Designing a nanobody against a HEAT repeat protein

The target, a HEAT repeat domain-containing protein from Aquificota, possibly a single domain: MDFDDKLILGLKNPITQTRMFVIELIGRRRVEKAVEHLCQLARDSEDTYELVTIFNALHAIGAQGALECMKELADRKNNHILKKHIEQLLG

The starting nanobody: QVQLVESGGGLVRPGGSLRLSCAASGSNFEVLVMGWYRQAPGKQRELVARILIDGFTYYADSVKGRFTISRDNAKNAVYLQMNSLKPEDTAVYYCNALVLDGDFSIYWGQGTQVTVSS

The site is mostly helical. It offers the target's hydrophobic F3, L7, F21, V22 and L25, along with G10, polar N13, Q17 and T18, and charged K6, E24, R28 and R29. Residues are numbered sequentially along each chain, without an antibody numbering scheme.

All structures and outcomes here are computed, and none has been confirmed by experiment. Each design adds substitutions to the current lead, initially the starting nanobody, and is compared with it. Substituted residues are always the binder's, and target residues are identified as such.

1. Problem: In CDR2, D54 forms a salt bridge with target R29, F56 lies against target R28 and R29, and Y58 meets target L25 and R28. What does D54L+F56Y+Y58S do? Solution: It is predicted to impair binding severely and is set aside. The complex has no reliable arrangement. Removing a charge partner and a ring beside the target's arginines could each be costly.

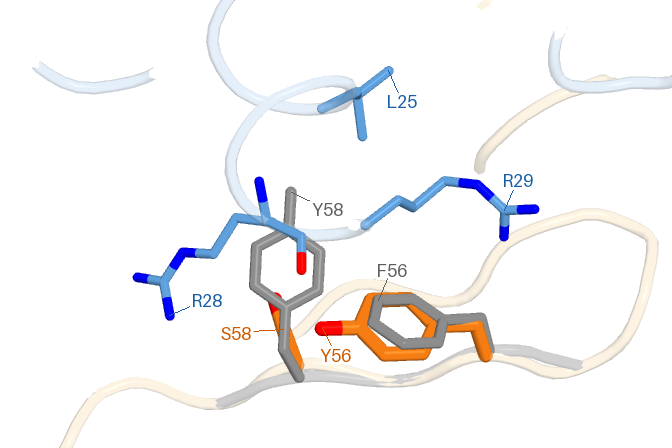
F56Y+Y58S overlaid on the lead's pose near target L25, R28 and R29, with old side chains gray, new ones orange and target residues blue. Dashes in these pictures mark polar contacts in a single prediction; a bond that most other predictions lack is treated as absent in the text.

2. Problem: L52 in CDR2 contacts target F3 and R29, while F104 in CDR3 rests on target K6, G10, T18 and V22. How does L52K+F104W fare? Solution: The design is predicted to bind much worse, and its placement is uncertain. Lysine brings positive charge toward the target's R29, and tryptophan may crowd its site.

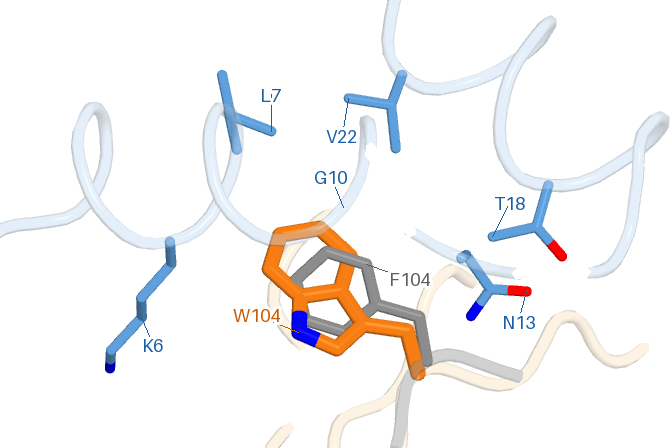
F104W overlaid on the lead's pose among target K6, G10, T18 and V22.

3. Problem: Y59 in CDR2 grazes target R28, L98 in CDR3 touches target F21, and F104 sits by target K6, G10, T18 and V22. What follows from Y59G+L98I+F104Y? Solution: Predicted binding is worse. G59 makes no lasting contact, and I98 still meets target F21, though binder R50 no longer does. Y104 hydrogen-bonds to the target's K6 backbone and, through its own backbone, to target N13, but leaves target T18 and V22. The new bonds may not repay the lost packing.

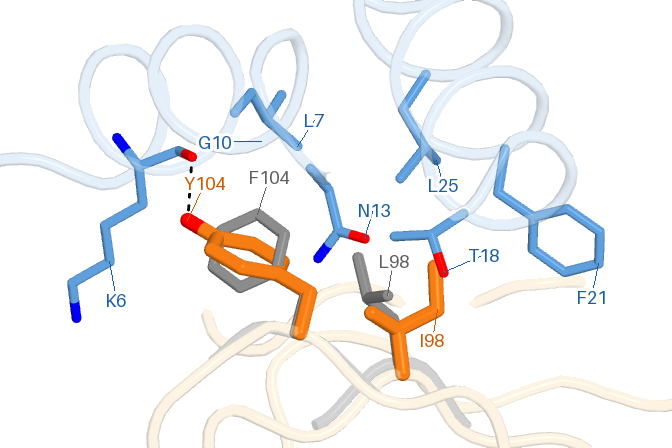
F104Y+L98I with target K6, G10, N13, T18 and F21.

4. Problem: R50 in CDR2 leans on target F21 and forms a salt bridge with target E24, and Y59 brushes target R28. What is the effect of R50I+Y59Q? Solution: Predicted binding is essentially unchanged, so the lead stays. I50 only skims target L25 and R28, Q59 has no stable partner, and binder Y58 leaves target L25. Binder Y37 and L47 now reach target F21 and R28 respectively, perhaps offsetting the lost salt bridge.

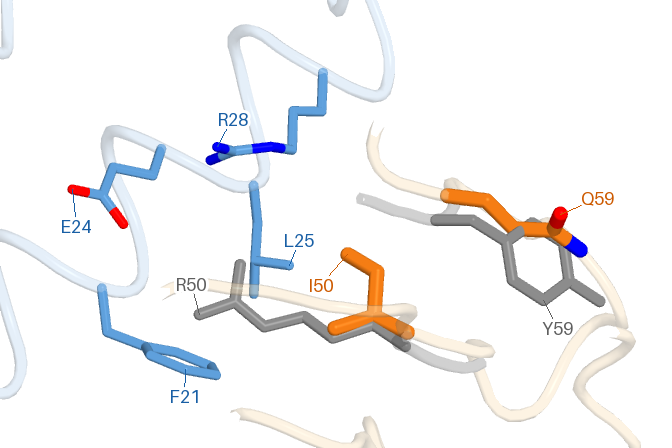
R50I+Y59Q beside target F21, E24, L25 and R28.

5. Problem: D103 in CDR3 lightly touches target N13, and neighboring F104 covers target K6, G10, T18 and V22. How does D103Y+F104Y compare? Solution: The pair is predicted to impair binding. Y103 finds no consistent contact, while Y104 again gains hydrogen bonds to target K6 and N13 and gives up target T18 and V22. The repeat suggests that a hydroxyl suits this spot poorly, although F104Y is never tested alone.

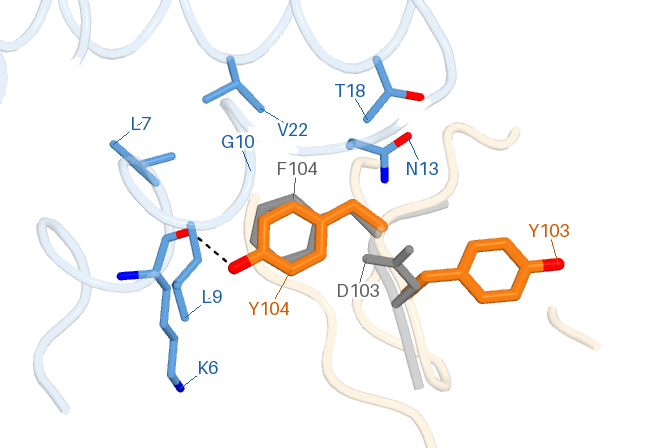
F104Y+D103Y near target K6, G10, N13, T18 and V22.

6. Problem: Within CDR2, R50 engages target F21 and E24, I53 touches target F3, and F56 covers target R28 and R29. What comes of R50I+I53L+F56I? Solution: This design is predicted to bind worse. L53 keeps target F3, but I50 loses the salt bridge and I56 merely grazes target R29. Binder Y58 leaves target L25, while F104 gains a backbone hydrogen bond to target N13. Since R50I is tolerated in design 4, a plausible cost is the missing ring at 56, whose flat face suits arginine.

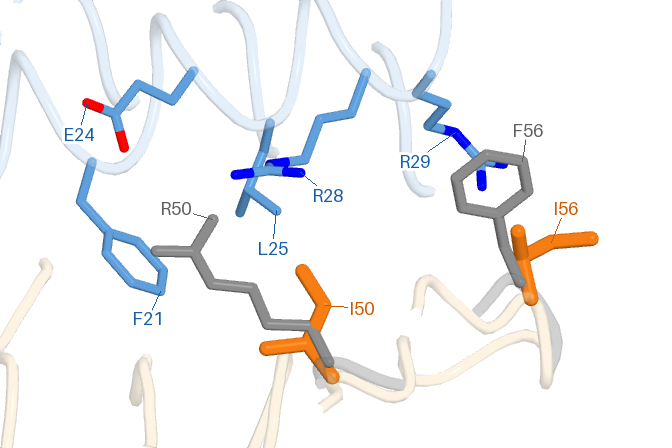
R50I+F56I near target F21, E24, R28 and R29.

7. Problem: L52 and I53 both meet target F3, L52 also meets target R29, and Y58 lies on target L25 and R28. What does L52F+I53N+Y58F do? Solution: Binding is predicted to be worse, with no dependable model of the complex. Polar asparagine may be a poor neighbor for the target's F3, but the substitutions cannot be judged separately.

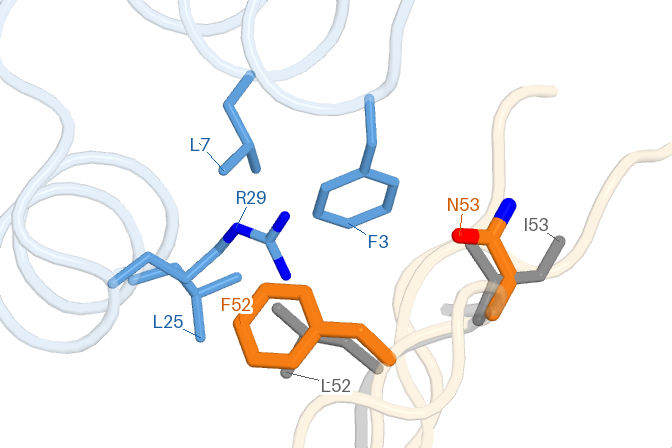
L52F+I53N beside target F3, L7, L25 and R29.

8. Problem: In CDR3, F104 contacts target K6, G10, T18 and V22, and I106 contacts target T18 and F21. How does F104A+I106R fare? Solution: It is predicted to impair binding greatly and yields no trustworthy pose. Alanine probably leaves a gap, while arginine puts charge against a largely nonpolar surface.

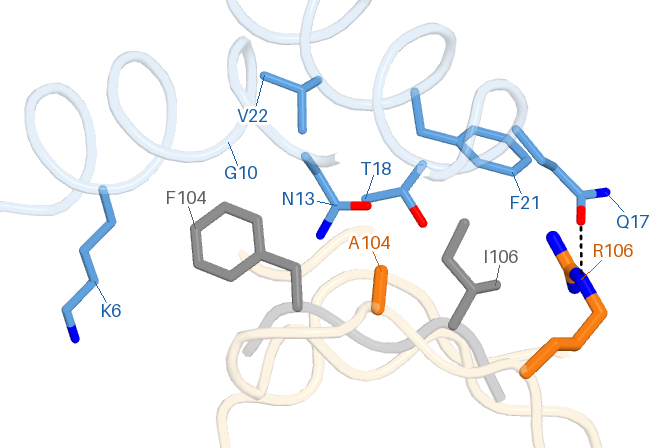
F104A+I106R with target K6, G10, T18, F21 and V22.

9. Problem: L52 rests against target F3 and R29, and D103 just reaches target N13. What follows from L52Q+D103T? Solution: The design is predicted to bind far worse and cannot be placed reliably. Because D103 makes so little contact, the polar amide at 52 is the likelier cause.

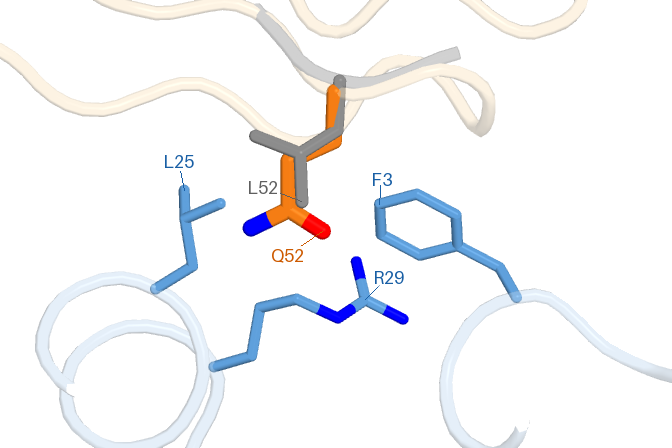
L52Q overlaid on the lead's pose near target F3, L25 and R29.

10. Problem: L32 in CDR1 touches target F3, L52 touches target F3 and R29, and F56 touches target R28 and R29. What is the effect of L32N+L52E+F56Q? Solution: Predicted binding falls sharply, and the pose is unresolved. Glutamate could in principle pair with a target arginine, but making all these side chains polar probably sacrifices too much hydrophobic contact.

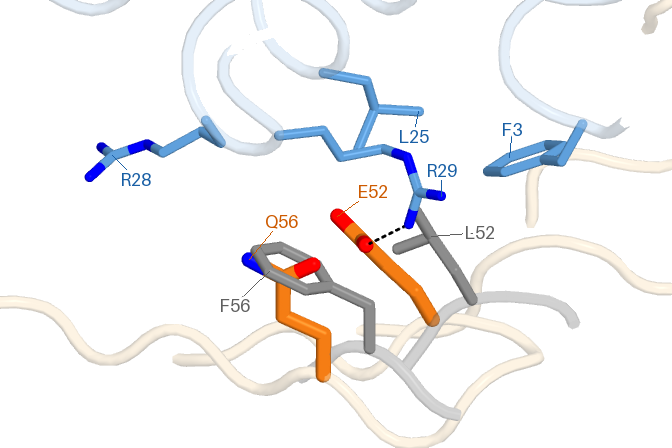
L52E+F56Q near target F3, L25, R28 and R29.

11. Problem: R50 meets target F21 and E24, and L52 meets target F3 and R29. How does R50S+L52Q compare? Solution: It is predicted to bind much worse, without a credible pose. Serine is too short to replace arginine's contacts, and the result shared with design 9 adds to the suspicion that glutamine is unsuitable at 52.

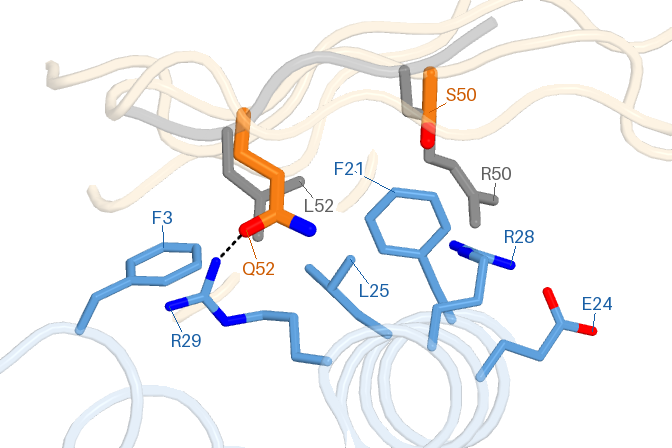
L52Q+R50S with target F3, F21, E24 and R29.

12. Problem: L52 contacts target F3 and R29, while L98 contacts target F21. What comes of L52P+L98F? Solution: These substitutions are predicted to impair binding heavily, leaving the complex ill defined. Proline restricts the backbone and may distort CDR2, which would mask any effect of F98.

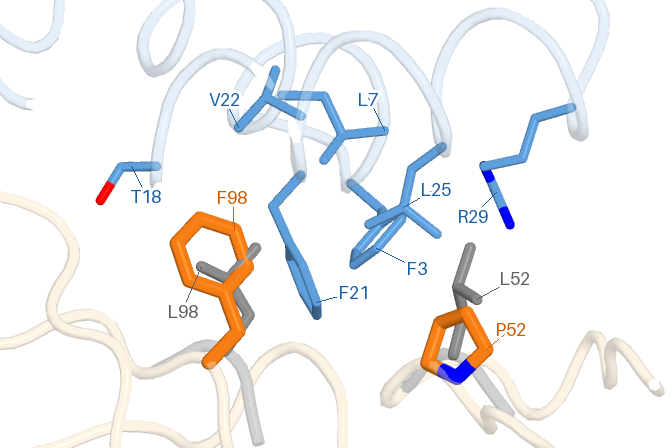
L98F+L52P near target F3, F21, L25 and R29.

13. Problem: L52 lies by target F3 and R29, and CDR3 residues N96 and L98 both touch target F21. What does L52F+N96F+L98F do? Solution: It is predicted to improve binding and becomes the current lead. F52 lies on target E24, L25 and R28, F96 meets target F21, and F98 spans target T18, F21 and L25. Binder L32 gains target L25, F104 gains target L7, and D54 now pairs with target R28. The binder's E30 loses its salt bridge to target K6, R50 leaves target F21, and I53 leaves target F3. The rings plausibly cover the hydrophobic helix face more fully. L52F and L98F also appear in designs 7 and 12, so the gain seems to depend on the combination.

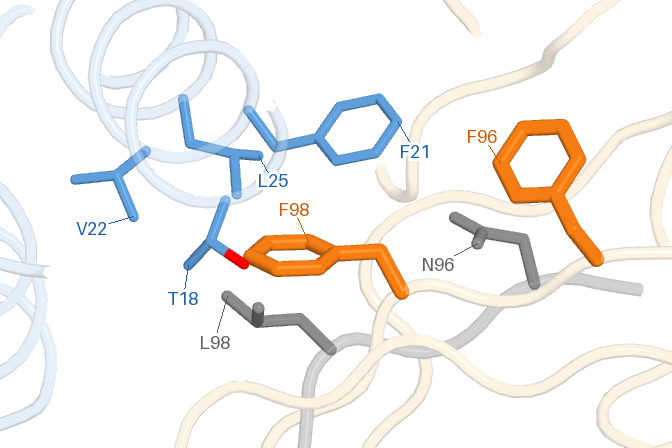
L98F+N96F with target T18, F21, V22 and L25.

14. Problem: R50 now forms a salt bridge with target E24, and D54 lies against target R28 and forms another with it. How does R50F+D54L fare? Solution: The design is predicted to bind far worse, and no reliable pose emerges. Both charge pairs are removed. D54L also features in design 1, whereas design 4 tolerates losing R50, so the aspartate may matter more.

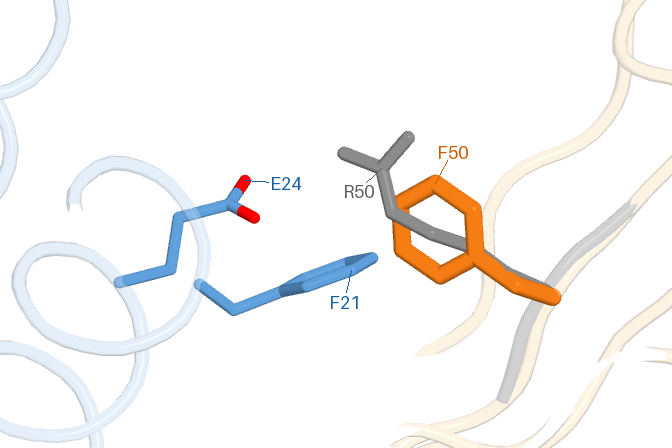
R50F overlaid on the lead's pose beside target F21 and E24.

15. Problem: V33 in CDR1 touches target F21, and G102 in CDR3 has no regular target contact. What follows from V33I+G102D? Solution: The design is predicted to bind better and takes over as the current lead. I33 still meets target F21, and D102 remains without a partner. The larger isoleucine might fit more snugly, but the contacts do not explain the gain.

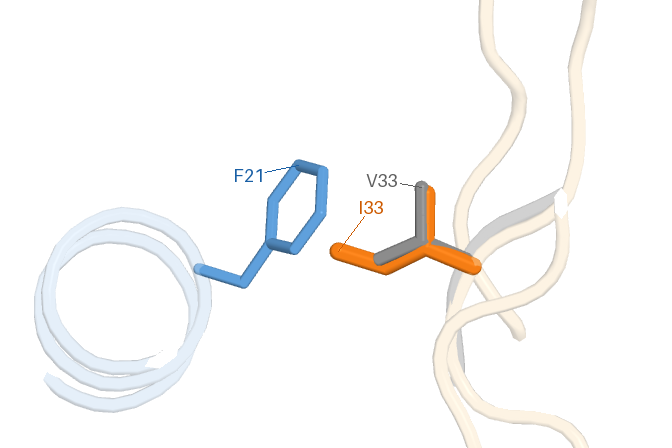
V33I beside target F21.

16. Problem: I33 rests on target F21, and F104 on target K6, L7, G10 and V22. What is the effect of I33W+F104W? Solution: It is predicted to impair binding, so the lead stands. W33 adds target E24. W104 leaves target G10, reaches target F3 and L25, and hydrogen-bonds to target K6 and N13. Neighboring contacts shift too: binder R50 gains target F21, I106 gains target T18, and F98 trades target T18 for V22, while L32 loses target F3 and F52 loses target E24. The bulky rings may disturb the surrounding fit despite their wider reach.

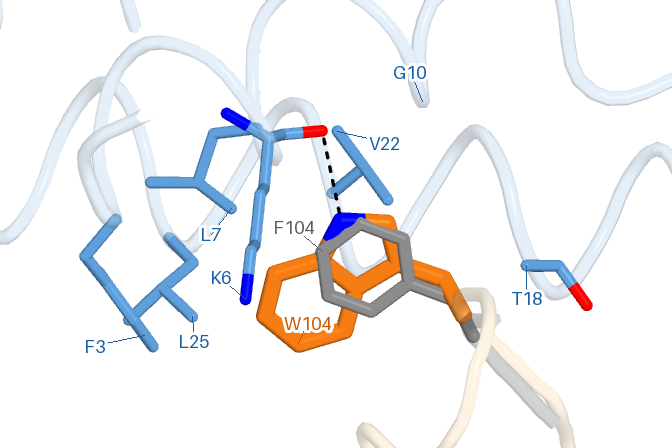
F104W among target F3, K6, L7, G10, V22 and L25.

17. Problem: F56 lies against target R28, while Y58 by now has no sustained target contact. How does F56Y+Y58D compare? Solution: The pair is predicted to improve binding and is carried forward as the current lead. Y56 keeps a ring on target R28, and D58 makes no stable contact. Negative charge near the target's arginines might help, but no new contact accounts for the result.

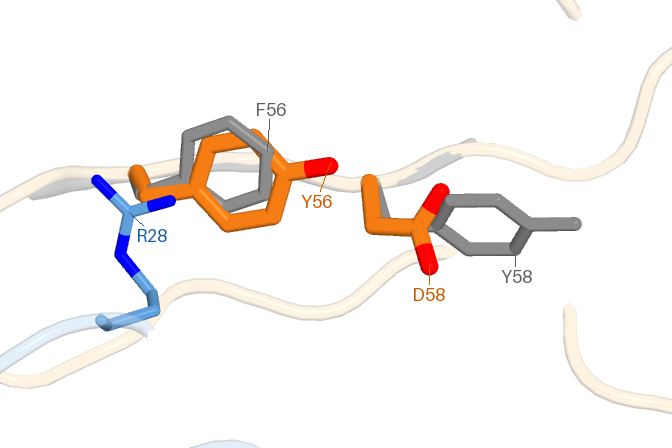
F56Y+Y58D near target R28.

18. Problem: L32 contacts target F3 and L25, F98 contacts target T18, F21 and L25, and L100 in CDR3 contacts target F3. What comes of L32F+F98L+L100N? Solution: Predicted binding is much worse, and the pose is uncertain. Shrinking 98 and making 100 polar probably weaken hydrophobic packing, and a ring at 32 may not fit.

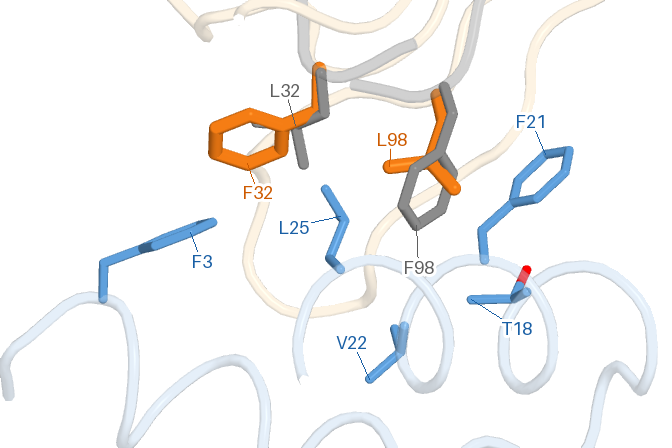
F98L+L32F with target F3, T18, F21 and L25.

19. Problem: L32 meets target F3 and L25, Y56 meets target R28, and F98 meets target T18, F21 and L25. What does L32M+Y56D+F98G do? Solution: It is predicted to bind far worse, with no dependable placement. Glycine removes the side chain at 98 and aspartate removes the ring at 56, likely stripping cover from both the hydrophobic patch and the target's R28.

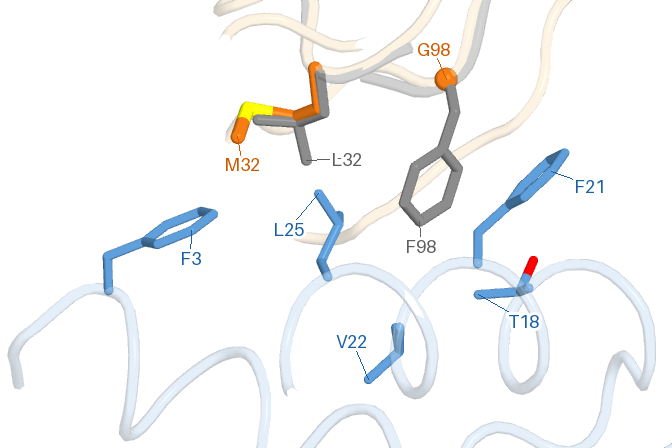
L32M+F98G overlaid on the lead's pose near target F3, T18, F21 and L25.

Design 17 is the best overall. It carries V33I+L52F+F56Y+Y58D+N96F+L98F+G102D, has a confidently modelled interface, and is predicted to bind far better than the starting nanobody.

Its sequence: QVQLVESGGGLVRPGGSLRLSCAASGSNFEVLIMGWYRQAPGKQRELVARIFIDGYTDYADSVKGRFTISRDNAKNAVYLQMNSLKPEDTAVYYCFAFVLDDDFSIYWGQGTQVTVSS

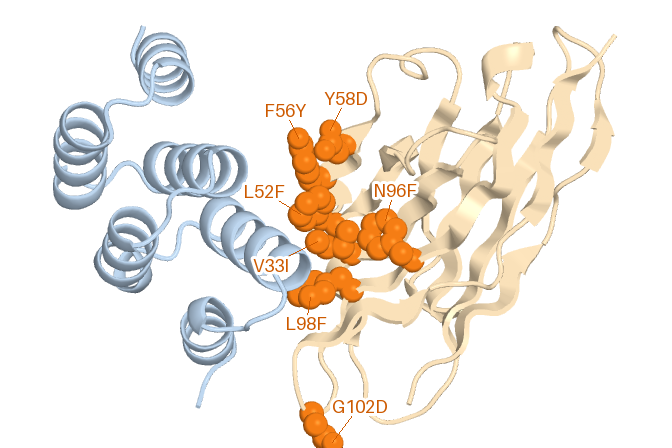
The whole final complex, with the target pale blue, the binder pale orange and side chains that differ from the start as orange spheres.

For this target, the predictions favor a hydrophobic center with charge partners at its edge. Binder F96 and F98, supported by I33 and I106, cover target F21, and F52, F98 and L32 meet target L25. Leucines at 32 and 100 cover target F3. Phenylalanine is the preferred side chain at binder 104, against target K6, L7, G10 and V22. Target R28 is best served by rings at binder 52 and 56 and aspartate at 54. Binder R50 pairs with target E24, though isoleucine is tolerated there in one early design.

The predictions disfavor designs with polar, charged or proline residues at binder 52, leucine at 54, no ring at 56, a smaller side chain replacing F98, or alanine, tyrosine or tryptophan at 104. Extra contacts alone do not ensure better predicted binding. Because every design changes several residues, these preferences are inferences from combinations.